Interviewer: How does an antibody grip a patch where greasy side chains lie among charged groups and exposed backbone? It has to cover the former while giving the latter partners in place of water. That is the problem at this site on the acyl carrier protein AcpXL from Betaproteobacteria.

The target sequence is: MEADEQIIEFLREELRSIKPALPRDWPLAAHFKQDLNLDSLDLVELVARIEQRYELMIPDADLPGFTSLEALHAYIVERVSA

The starting antibody Fv is: VH: QVQLVQSGAEVKKPGSSVKVSCKASGGTVTLVNVSWVRQAPGQGLEWMGWIHTAAGITNYAQKFQGRVIITADESSNTAYMELNSLKSEDTAVYYCAKLINFVSLSRRRSPTQALGIWGQGTMVTVSS VL: DIVLTQTPLSLPVSLGDQASISCRSSQSYLNFYGNTDLHWYLQKPGQSPKLLIYKVSNRASGVPDRFSGSGSGTDFTLKISRVEAEDLGVYFCSQGLPGKRWTFGAGTKLELK

Modelled complex:
């Protein structure tokens, strides 16, 4: 499995665990709050799981940009290599 | 308390390859962020490369590009460094080191990482 | 790439002396969040390096307060207020770079006169 697919697959699996009502398939650009009805607690939980999996320390100031799988994937790739 | 335990010393001939292992033990830490650093006898420290196992990303120092392969097996909590086409100047102690996140005094702006946990080192001697 | 130049390369001392080690980088670098990932390590004889100071001035866990780090831009300093026998060894500065790369100074050997 390619590295890009690994990150996206992890994010989908964790989000479905957090909110089981999510469909199995949704667009990478789908907005977490507007399109998928995720709330702030769901997003905080996801961030904690990202921090643990990728050994990242995510500042609160970065959280507003976490609007979709696409945005999170780009963020994770950038931050693990920074 | 996490320890990094490396495989034993090796004596190699020029042109051969070596593969050094680095296993994390103790605590509950998963070996995700690992760098490899070497030190020739009487010399300084030289960064060789790094792997992020969860993201599947590696980066190698230009000097070693094409000769070094860094891999990891998360299920065994072990990282590996393979150095090919060995030369006598590759005689060195090889260290694995784990990147550790440090508590930031500037929590809003200041994530930092350093090589905070080092293995005991593996002597690799390349001689004819 | 950034080159770190340490001075002196050898620092003979008597126990109880103050010691000062300089690390100069060839160019200034701040990470994405505006910090300098400049660290200091001590390697005692026969041992692996151990982190001493991280991010210029922060002591790692268990490091005595006689060690202090300072600096900014391209000029950084490690000071030992009163050298003890356990402080002898080789000190390296190191700087983090994009791509999780690291560069190291050549080292400063702190040794008895």
């Amino acid at each position: 499995m390619e590295a890009d697919e690994q990150i996206i697959e992890f994010l989908r699996e964790e989000l479905r665990s957090i909110k089981p009502a999510l469909p199995r398939d949704w667009p990478l650009a789908a907005h977490f709050k507007q399109d998928l009805n995720l709330d702030s607690l769901d997003l905080v939980e996801l961030v904690a799981r990202i921090e643990q999996r990728y050994e990242l320390m995510i500042p609160d100031a970065d959280l507003p940009g976490f609007t979709s799988l696409e945005a999170l994937h780009a963020y994770i790739v950038e931050r693990v290599s920074a | 308390q996490v320890q990094l335990v490396q495989s034993g010393a090796e004596v190699k001939k020029p042109g051969s390859s070596v593969k050094v292992s680095c296993k994390a033990s103790g605590g509950t830490v998963t070996l995700v962020n690992v760098s490899w650093v070497r030190q020739a006898p009487g010399q300084g420290l030289e960064w060789m490369g790094w792997i992020h196992t969860a993201a599947g990303i590696t980066n190698y120092a230009q000097k070693f590009q094409g000769r070094v392969i860094i891999t990891a097996d998360e299920s065994s909590n072990t990282a590996y460094m393979e150095l090919n086409s060995l030369k006598s100047e590759d005689t060195a102690v090889y260290y694995c080191a784990k990147l550790i996140n440090f508590v930031s005094l500037s929590r809003r702006r200041s994530p930092t990482q350093a090589l905070g946990i080092w293995g005991q080192g593996t002597m690799v001697t390349v001689s004819s | 790439d950034i080159v770190l130049t340490q001075t002196p390369l050898s620092l003979p001392v008597s126990l109880g002396d103050q010691a000062s080690i300089s690390c100069r980088s060839s160019q200034s670098y701040l990470n994405f969040y505006g910090n300098t990932d400049l660290h200091w390590y001590l390697q005692k004889p026969g041992q692996s390096p151990k982190l001493l100071i991280y991010k210029v001035s922060n002591r790692a866990s268990g490091v005595p307060d006689r060690f202090s780090g300072s600096g900014s831009g391209t000029d950084f300093t490690l000071k030992i207020s009163r050298v003890e026998a356990e402080d002898l060894g080789v000190y390296f500065c190191s700087q983090g770079l994009p791509g999780k790369r690291w560069t190291f100074g050549a080292g400063t050997k702190l040794e008895l006169k």

Designer: The site consists of helical surfaces and the loop between them. Every structure and every verdict on binding here comes from computation, not from experiment. H: and L: mark the antibody's heavy and light chains, target residues have no prefix, and numbering runs sequentially along each chain. The starting design is our current lead.

Interviewer: What happens with H:G56F in CDR-H2 and L:Y33W in CDR-L1?

Designer: Predicted affinity is essentially unchanged, so neither is kept. H:G56 only grazes A3 and Q6, whereas phenylalanine rests against Q6. L:Y33 lies against P59 and hydrogen-bonds to R79. Tryptophan loses that bond but covers both M57 and P59, and L:F32 also reaches P59. Extra packing may offset the lost polar contact.

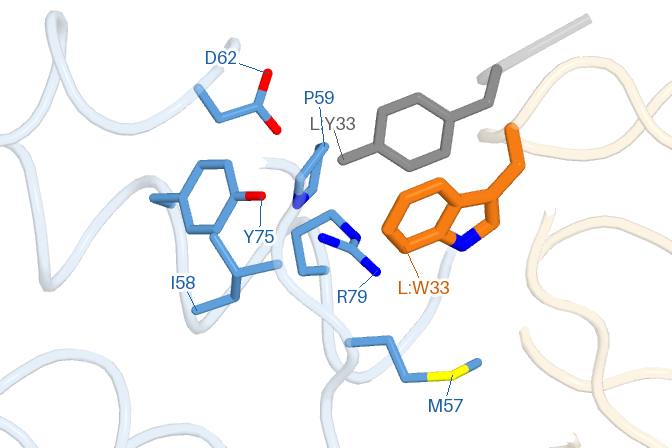
L:Y33W, with the old side chain gray, the new one orange, and target residues including M57, P59 and R79 blue. Only one of the repeated predictions is pictured each time, with dashes for its possible hydrogen bonds; the text counts only contacts that most of the models share.

Interviewer: And H:N101L and H:P111V in CDR-H3, with L:Y33D?

Designer: That variant underperforms badly in silico, and no reliable binding geometry emerges. The original residues provide a hydrogen bond to the E55 backbone, packing against M57, and the contacts with P59 and R79, respectively. Disturbing them together may loosen the hold on the target's loop, but no single substitution can be blamed.

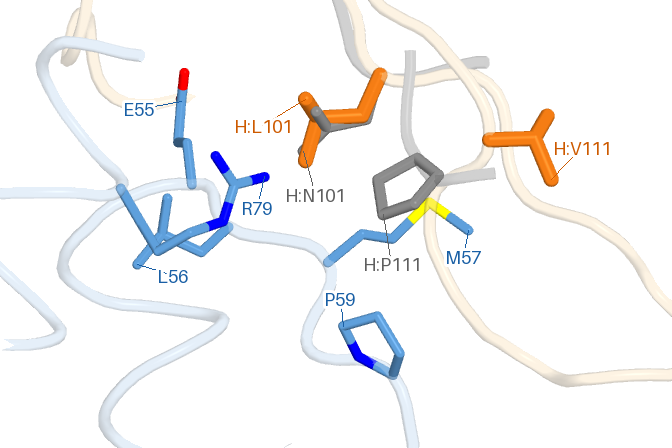
H:N101L and H:P111V laid onto the earlier pose, near E55, L56 and M57.

Interviewer: What about H:V29K, H:W50S and H:L99Y, one in each heavy-chain CDR?

Designer: Predicted affinity is far lower, without a trustworthy complex. H:V29 has no lasting contact and H:L99 merely brushes E55, but H:W50 leans on V80. Trading its broad ring for a small serine plausibly removes hydrophobic cover, although the other substitutions could distort their loops.

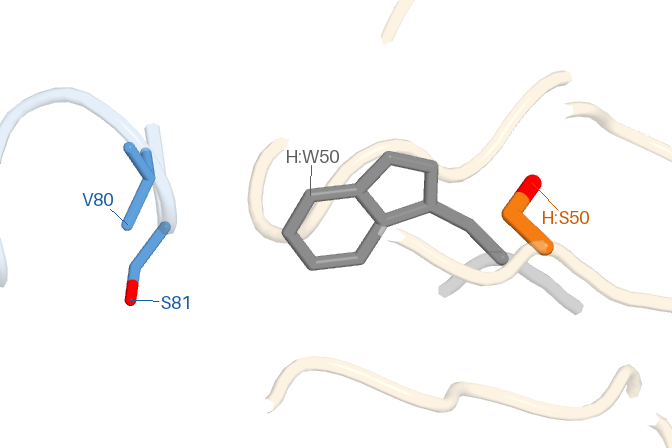
H:W50S beside target V80 and S81.

Interviewer: How do H:H52V and H:A55V in CDR-H2 fare with L:Y33L?

Designer: The variant is far inferior by the score, and its placement is uncertain. In the current lead, H:H52 hydrogen-bonds to the Y54 backbone and nestles against Y54 and V80, while H:A55 also touches Y54. Valine cannot supply the histidine's hydrogen bond, nor leucine the tyrosine's bond to R79, which suggests that hydrophobicity alone is insufficient here.

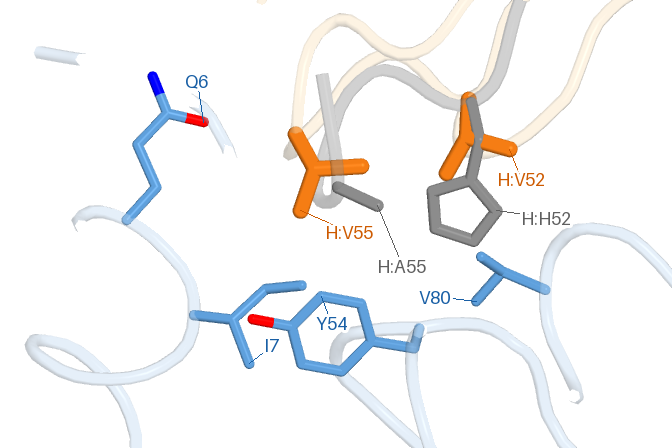
H:A55V and H:H52V laid onto the earlier pose, near I7, Y54 and V80.

Interviewer: What comes of H:A55T with H:N101I and H:F102Y in CDR-H3?

Designer: Predicted affinity is higher, and this becomes the current lead. Threonine keeps alanine's contact with Y54 and adds I7. Isoleucine exchanges asparagine's bond to the E55 backbone for nonpolar contact with M57, while neither ring at H:102 steadily touches the target. Elsewhere, L:F32 meets P59 and L:K100 bonds to the V80 backbone, though H:A54 leaves R53. Broader hydrophobic coverage may explain the gain, but the credit belongs to the set.

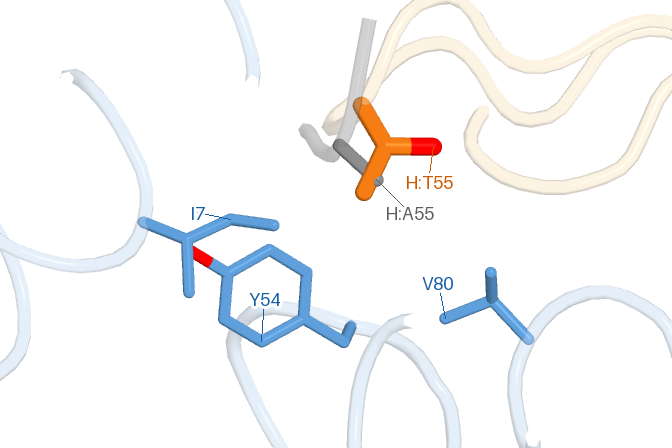
H:A55T among target I7, Y54 and V80.

Interviewer: From there, what about H:I101L, H:P111E and, in CDR-L3, L:G99R?

Designer: It underperforms by a wide margin in silico. Leucine contacts E55 and L56 instead of M57, and glutamate scarcely reaches the methionine that proline covers. Arginine loses the backbone-to-backbone bond between L:G99 and S81, and neighboring L:K100 lets go of S81 and A82. A new contact between H:I57 and V80 apparently cannot compensate for uncovering M57 and releasing the target's tail.

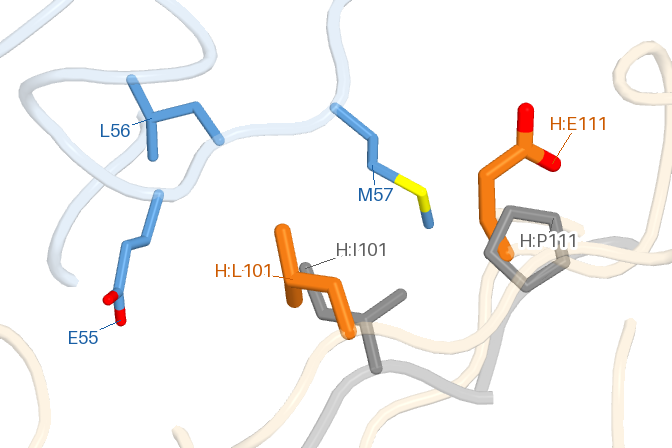
H:I101L and H:P111E beside target E55, L56 and M57.

Interviewer: And H:N33R in CDR-H1, paired with L:Y33S?

Designer: Predicted affinity is much lower, with no dependable pose. In the current lead, H:N33 hydrogen-bonds to E55, while L:Y33 covers M57 and P59 and bonds to R79 and the M57 backbone. Arginine could in principle pair with E55, but it may be too long here, and serine has little of tyrosine's reach.

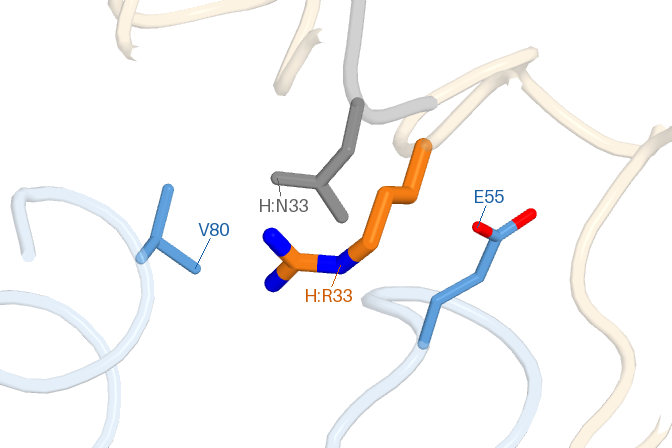
H:N33R near target E55 and V80.

Interviewer: What do H:T55A, H:I101L and the CDR-L3 substitution L:K100L do?

Designer: Together they outperform the current lead in silico, and all are carried forward. The restored alanine touches V80 as well as I7 and Y54, and H:101 moves from M57 to L56. L:L100 gives up lysine's bonds to the V80 and A82 backbones and lies against S81 and A82.

The backbones of H:T53 and H:A54 now hydrogen-bond to Q6, and H:A54 regains R53. These gains may outweigh the lost contacts of H:N33 with E55, H:W50 with V80 and L:Y33 with P59. Leucine at H:101 also appears in two poorly scoring variants, so its company seems to matter.

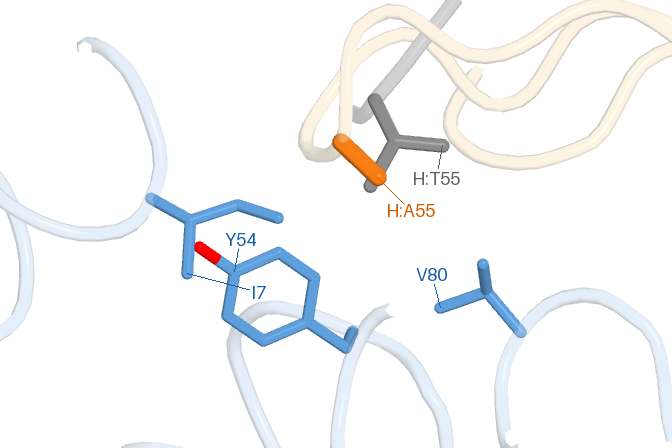
H:T55A among target I7, Y54 and V80.

Interviewer: How about H:W50F and H:G56V, both in CDR-H2?

Designer: By the score, that pair is greatly inferior. Tryptophan rests on S81 in the current lead, whereas phenylalanine only skims V80. Valine reaches A3, where glycine just brushes Q6, and H:I57 gains V80. However, both backbone bonds to Q6 disappear, as does the contact of H:A55 with I7. The loop probably sits less well against that helix.

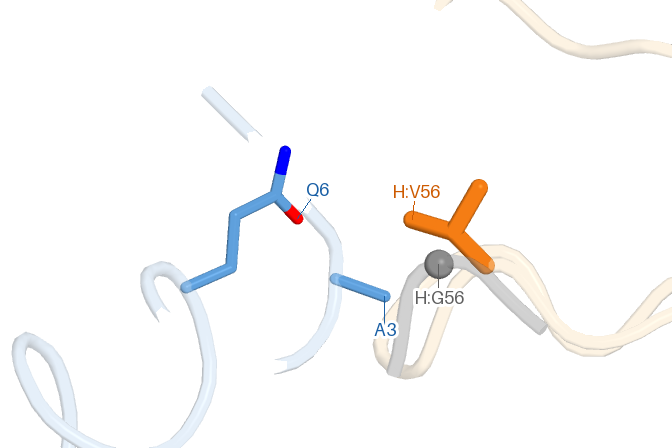
H:G56V beside target A3 and Q6.

Interviewer: What about H:A54K in CDR-H2 with L:N58D in CDR-L2?

Designer: This variant is superior by the score and becomes the current lead. Lysine retains alanine's backbone bond to Q6 and its packing against R53 and Y54, despite bringing a positive charge close to R53. Framework residue H:E74 trades its salt bridge with R53 for a hydrogen bond to Q6, and H:A55 loses Y54. L:58 makes no steady contact before or after. These contacts do not clearly explain the gain.

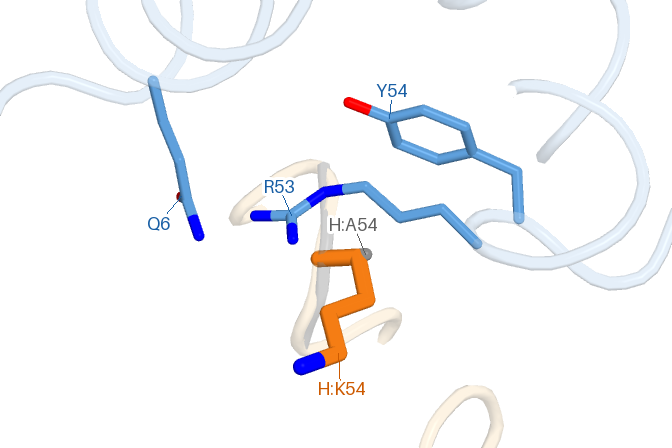
H:A54K with target Q6, R53 and Y54.

Interviewer: And H:P111L with L:L100Q and, in CDR-L1, L:F32P?

Designer: Predicted affinity is far lower, and the antibody shifts on the target. Leucine at H:111 touches E51 as well as M57. Proline at L:32 reaches M57 and P59, where phenylalanine spans P59, R79 and A82. Glutamine leaves S81 and A82 to bond with the E55 backbone. New heavy-chain contacts form with Y54, E55 and V80, but the backbone bonds to Q6 vanish and H:W50 leaves S81. Releasing both ends of the target chain seems a poor exchange.

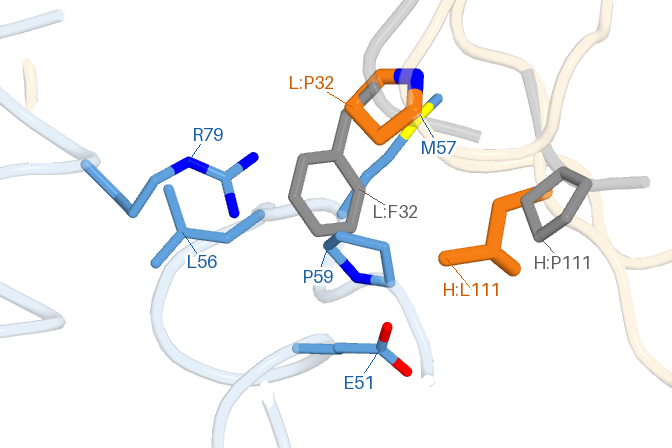
L:F32P and H:P111L near E51, M57 and P59, with the old binder laid onto the new pose.

Interviewer: What follows from H:G56R, H:L99D and L:F32M?

Designer: The variant underperforms severely in silico and cannot be placed reliably. H:G56 and H:L99 hardly touch the target, but aspartate at H:99 could be repelled by nearby E55. Flexible methionine may also replace the ring of L:F32 poorly against P59, R79 and A82. Both explanations are tentative.

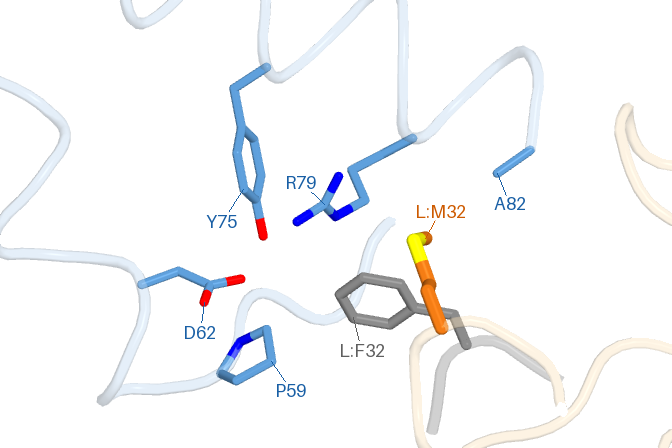
L:F32M near target residues including P59, R79 and A82.

Interviewer: How does H:K54L do alongside L:Y33W and, in CDR-H3, H:R109L?

Designer: It is far inferior by the score. Leucine at H:54 still contacts R53 and Y54, but Q6 loses its bonds to that residue's backbone, H:T53 and H:E74. H:109 loses a faint touch on M57. Tryptophan preserves tyrosine's contacts with M57 but not the bond to R79. Since L:Y33W also occurs in the earlier neutral variant, I suspect the loss around Q6 matters more.

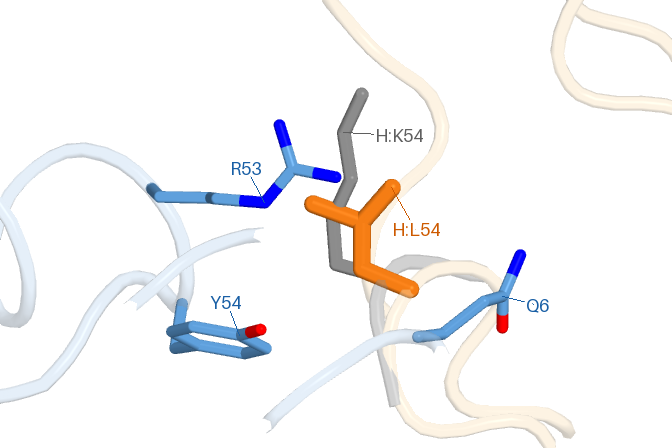
H:K54L with target Q6, R53 and Y54.

Interviewer: What about H:T53G and H:G56D in CDR-H2, plus L:Y33S?

Designer: Much lower predicted affinity results, and no convincing complex. H:T53 bonds to Q6 through its backbone, which glycine also has, but added flexibility might unsettle that bond. Aspartate puts a charge near A3 and Q6, and serine is probably too short to bridge M57 and R79.

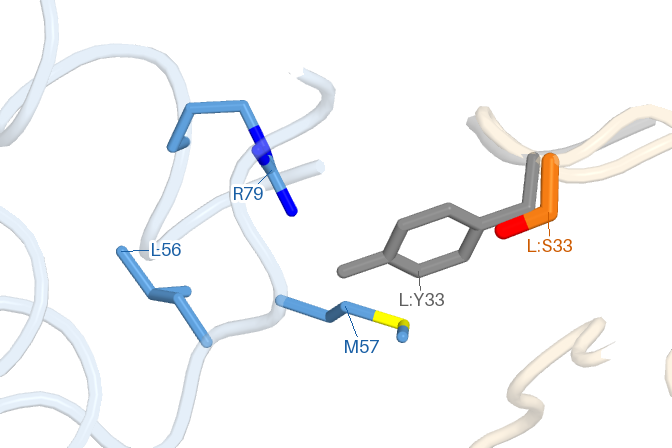
L:Y33S laid onto the earlier pose, near L56, M57 and R79.

Interviewer: And L:Y33S with H:L101R?

Designer: That pair underperforms heavily in silico. Serine makes no steady contact, so tyrosine's links to M57 and R79 are gone. Arginine keeps leucine's contact with L56 and adds packing and a backbone bond at E55, while H:A55 regains Y54. However, the new positive charge sits close to R79. Repulsion, the missing ring or both could be responsible.

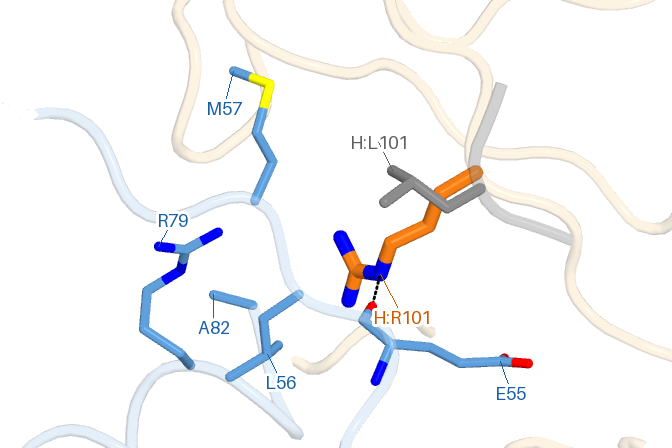
H:L101R near target residues including E55, L56 and R79.

Interviewer: What happens with H:K54N, L:F32A and L:Y33N?

Designer: Predicted affinity is sharply lower, and the binding geometry is unresolved. Both CDR-L1 rings are removed, which probably strips cover from M57, P59, R79 and A82. Asparagine also lacks the long hydrocarbon stem that lysine can lay against R53 and Y54.

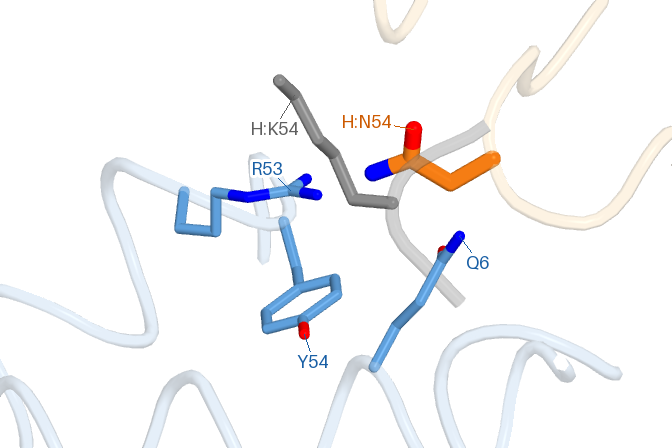
H:K54N with target Q6, R53 and Y54.

Interviewer: How about H:K54W, H:A55I and H:R109I?

Designer: The score marks this variant as far inferior, with no credible pose. Tryptophan and isoleucine add bulk where H:K54 meets Q6, R53 and Y54 and where H:A55 meets V80. Crowding is plausible. H:R109 only grazes M57, though an effect on its own loop cannot be excluded.

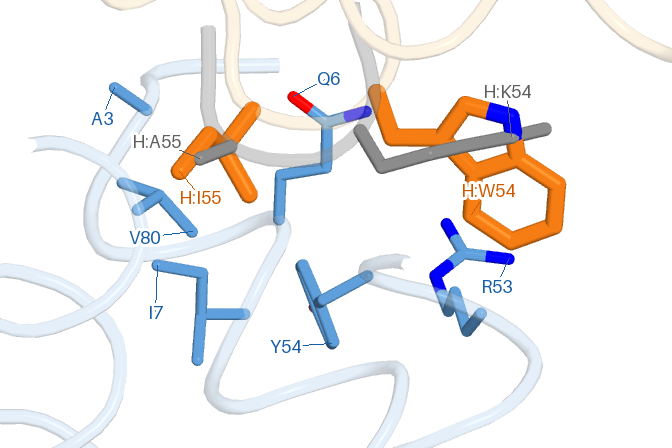
H:K54W and H:A55I laid onto the earlier pose, near Q6, R53, Y54 and V80.

Interviewer: And H:V32K in CDR-H1, with H:H52L and H:K54D?

Designer: It underperforms drastically in silico, leaving the placement in doubt. On charge alone, lysine might suit E55, which H:V32 touches, and aspartate might suit R53 better than H:K54 does. But burying charges costs hydration, and leucine cannot reproduce the bond from H:H52 to the Y54 backbone. Their separate effects remain unknown.

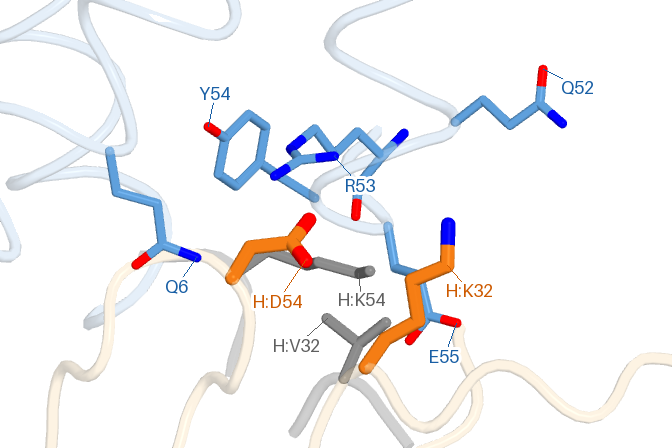
H:K54D and H:V32K laid onto the earlier pose, near Q6, R53, Y54 and E55.

Interviewer: Which design comes out best overall?

Designer: The current lead, which differs from the start by H:A54K, H:N101L, H:F102Y, L:N58D and L:K100L, with H:55 back at alanine. Its predicted affinity is far higher than the starting design's, and its interface is modelled with confidence.

Its sequence is: VH: QVQLVQSGAEVKKPGSSVKVSCKASGGTVTLVNVSWVRQAPGQGLEWMGWIHTKAGITNYAQKFQGRVIITADESSNTAYMELNSLKSEDTAVYYCAKLILYVSLSRRRSPTQALGIWGQGTMVTVSS VL: DIVLTQTPLSLPVSLGDQASISCRSSQSYLNFYGNTDLHWYLQKPGQSPKLLIYKVSDRASGVPDRFSGSGSGTDFTLKISRVEAEDLGVYFCSQGLPGLRWTFGAGTKLELK

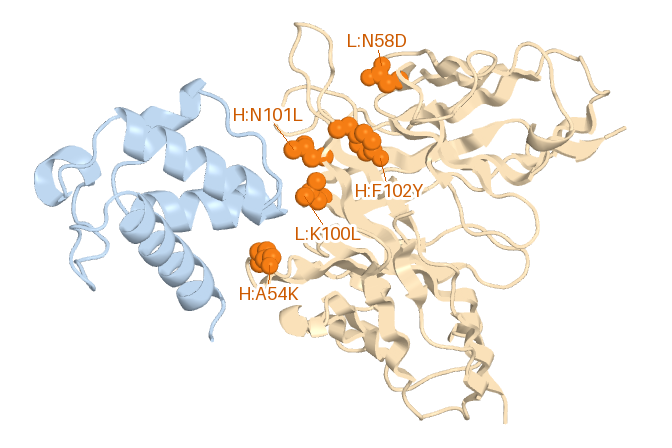
The whole final complex, with the target pale blue, the binder pale orange, and side chains that differ from the start as orange spheres.

Interviewer: So what does this target want from a binder?

Designer: The predictions favor nonpolar cover held in register by hydrogen bonds. Over the target's loop, that means leucine at H:101 on L56, proline at H:111 on M57, and aromatic rings at L:32 and L:33, with tyrosine also bonding to R79. Leucine at L:100 and tryptophan at H:50 cover the tail around S81, while E55 has H:V32 for packing and H:K98 for a salt bridge.

In CDR-H2, they favor histidine at H:52 to both pack and bond at Y54, a compact residue at H:55, and hydrophobic H:I57 on V77. The backbones of H:T53 and H:K54, together with H:E74, supply partners for Q6.

Because the substitutions come in groups, the warnings are inferences. The predictions argue against removing the CDR-L1 rings, putting charges at H:101 or H:111, making H:52 purely aliphatic, or gaining new packing at the expense of the bonds to Q6.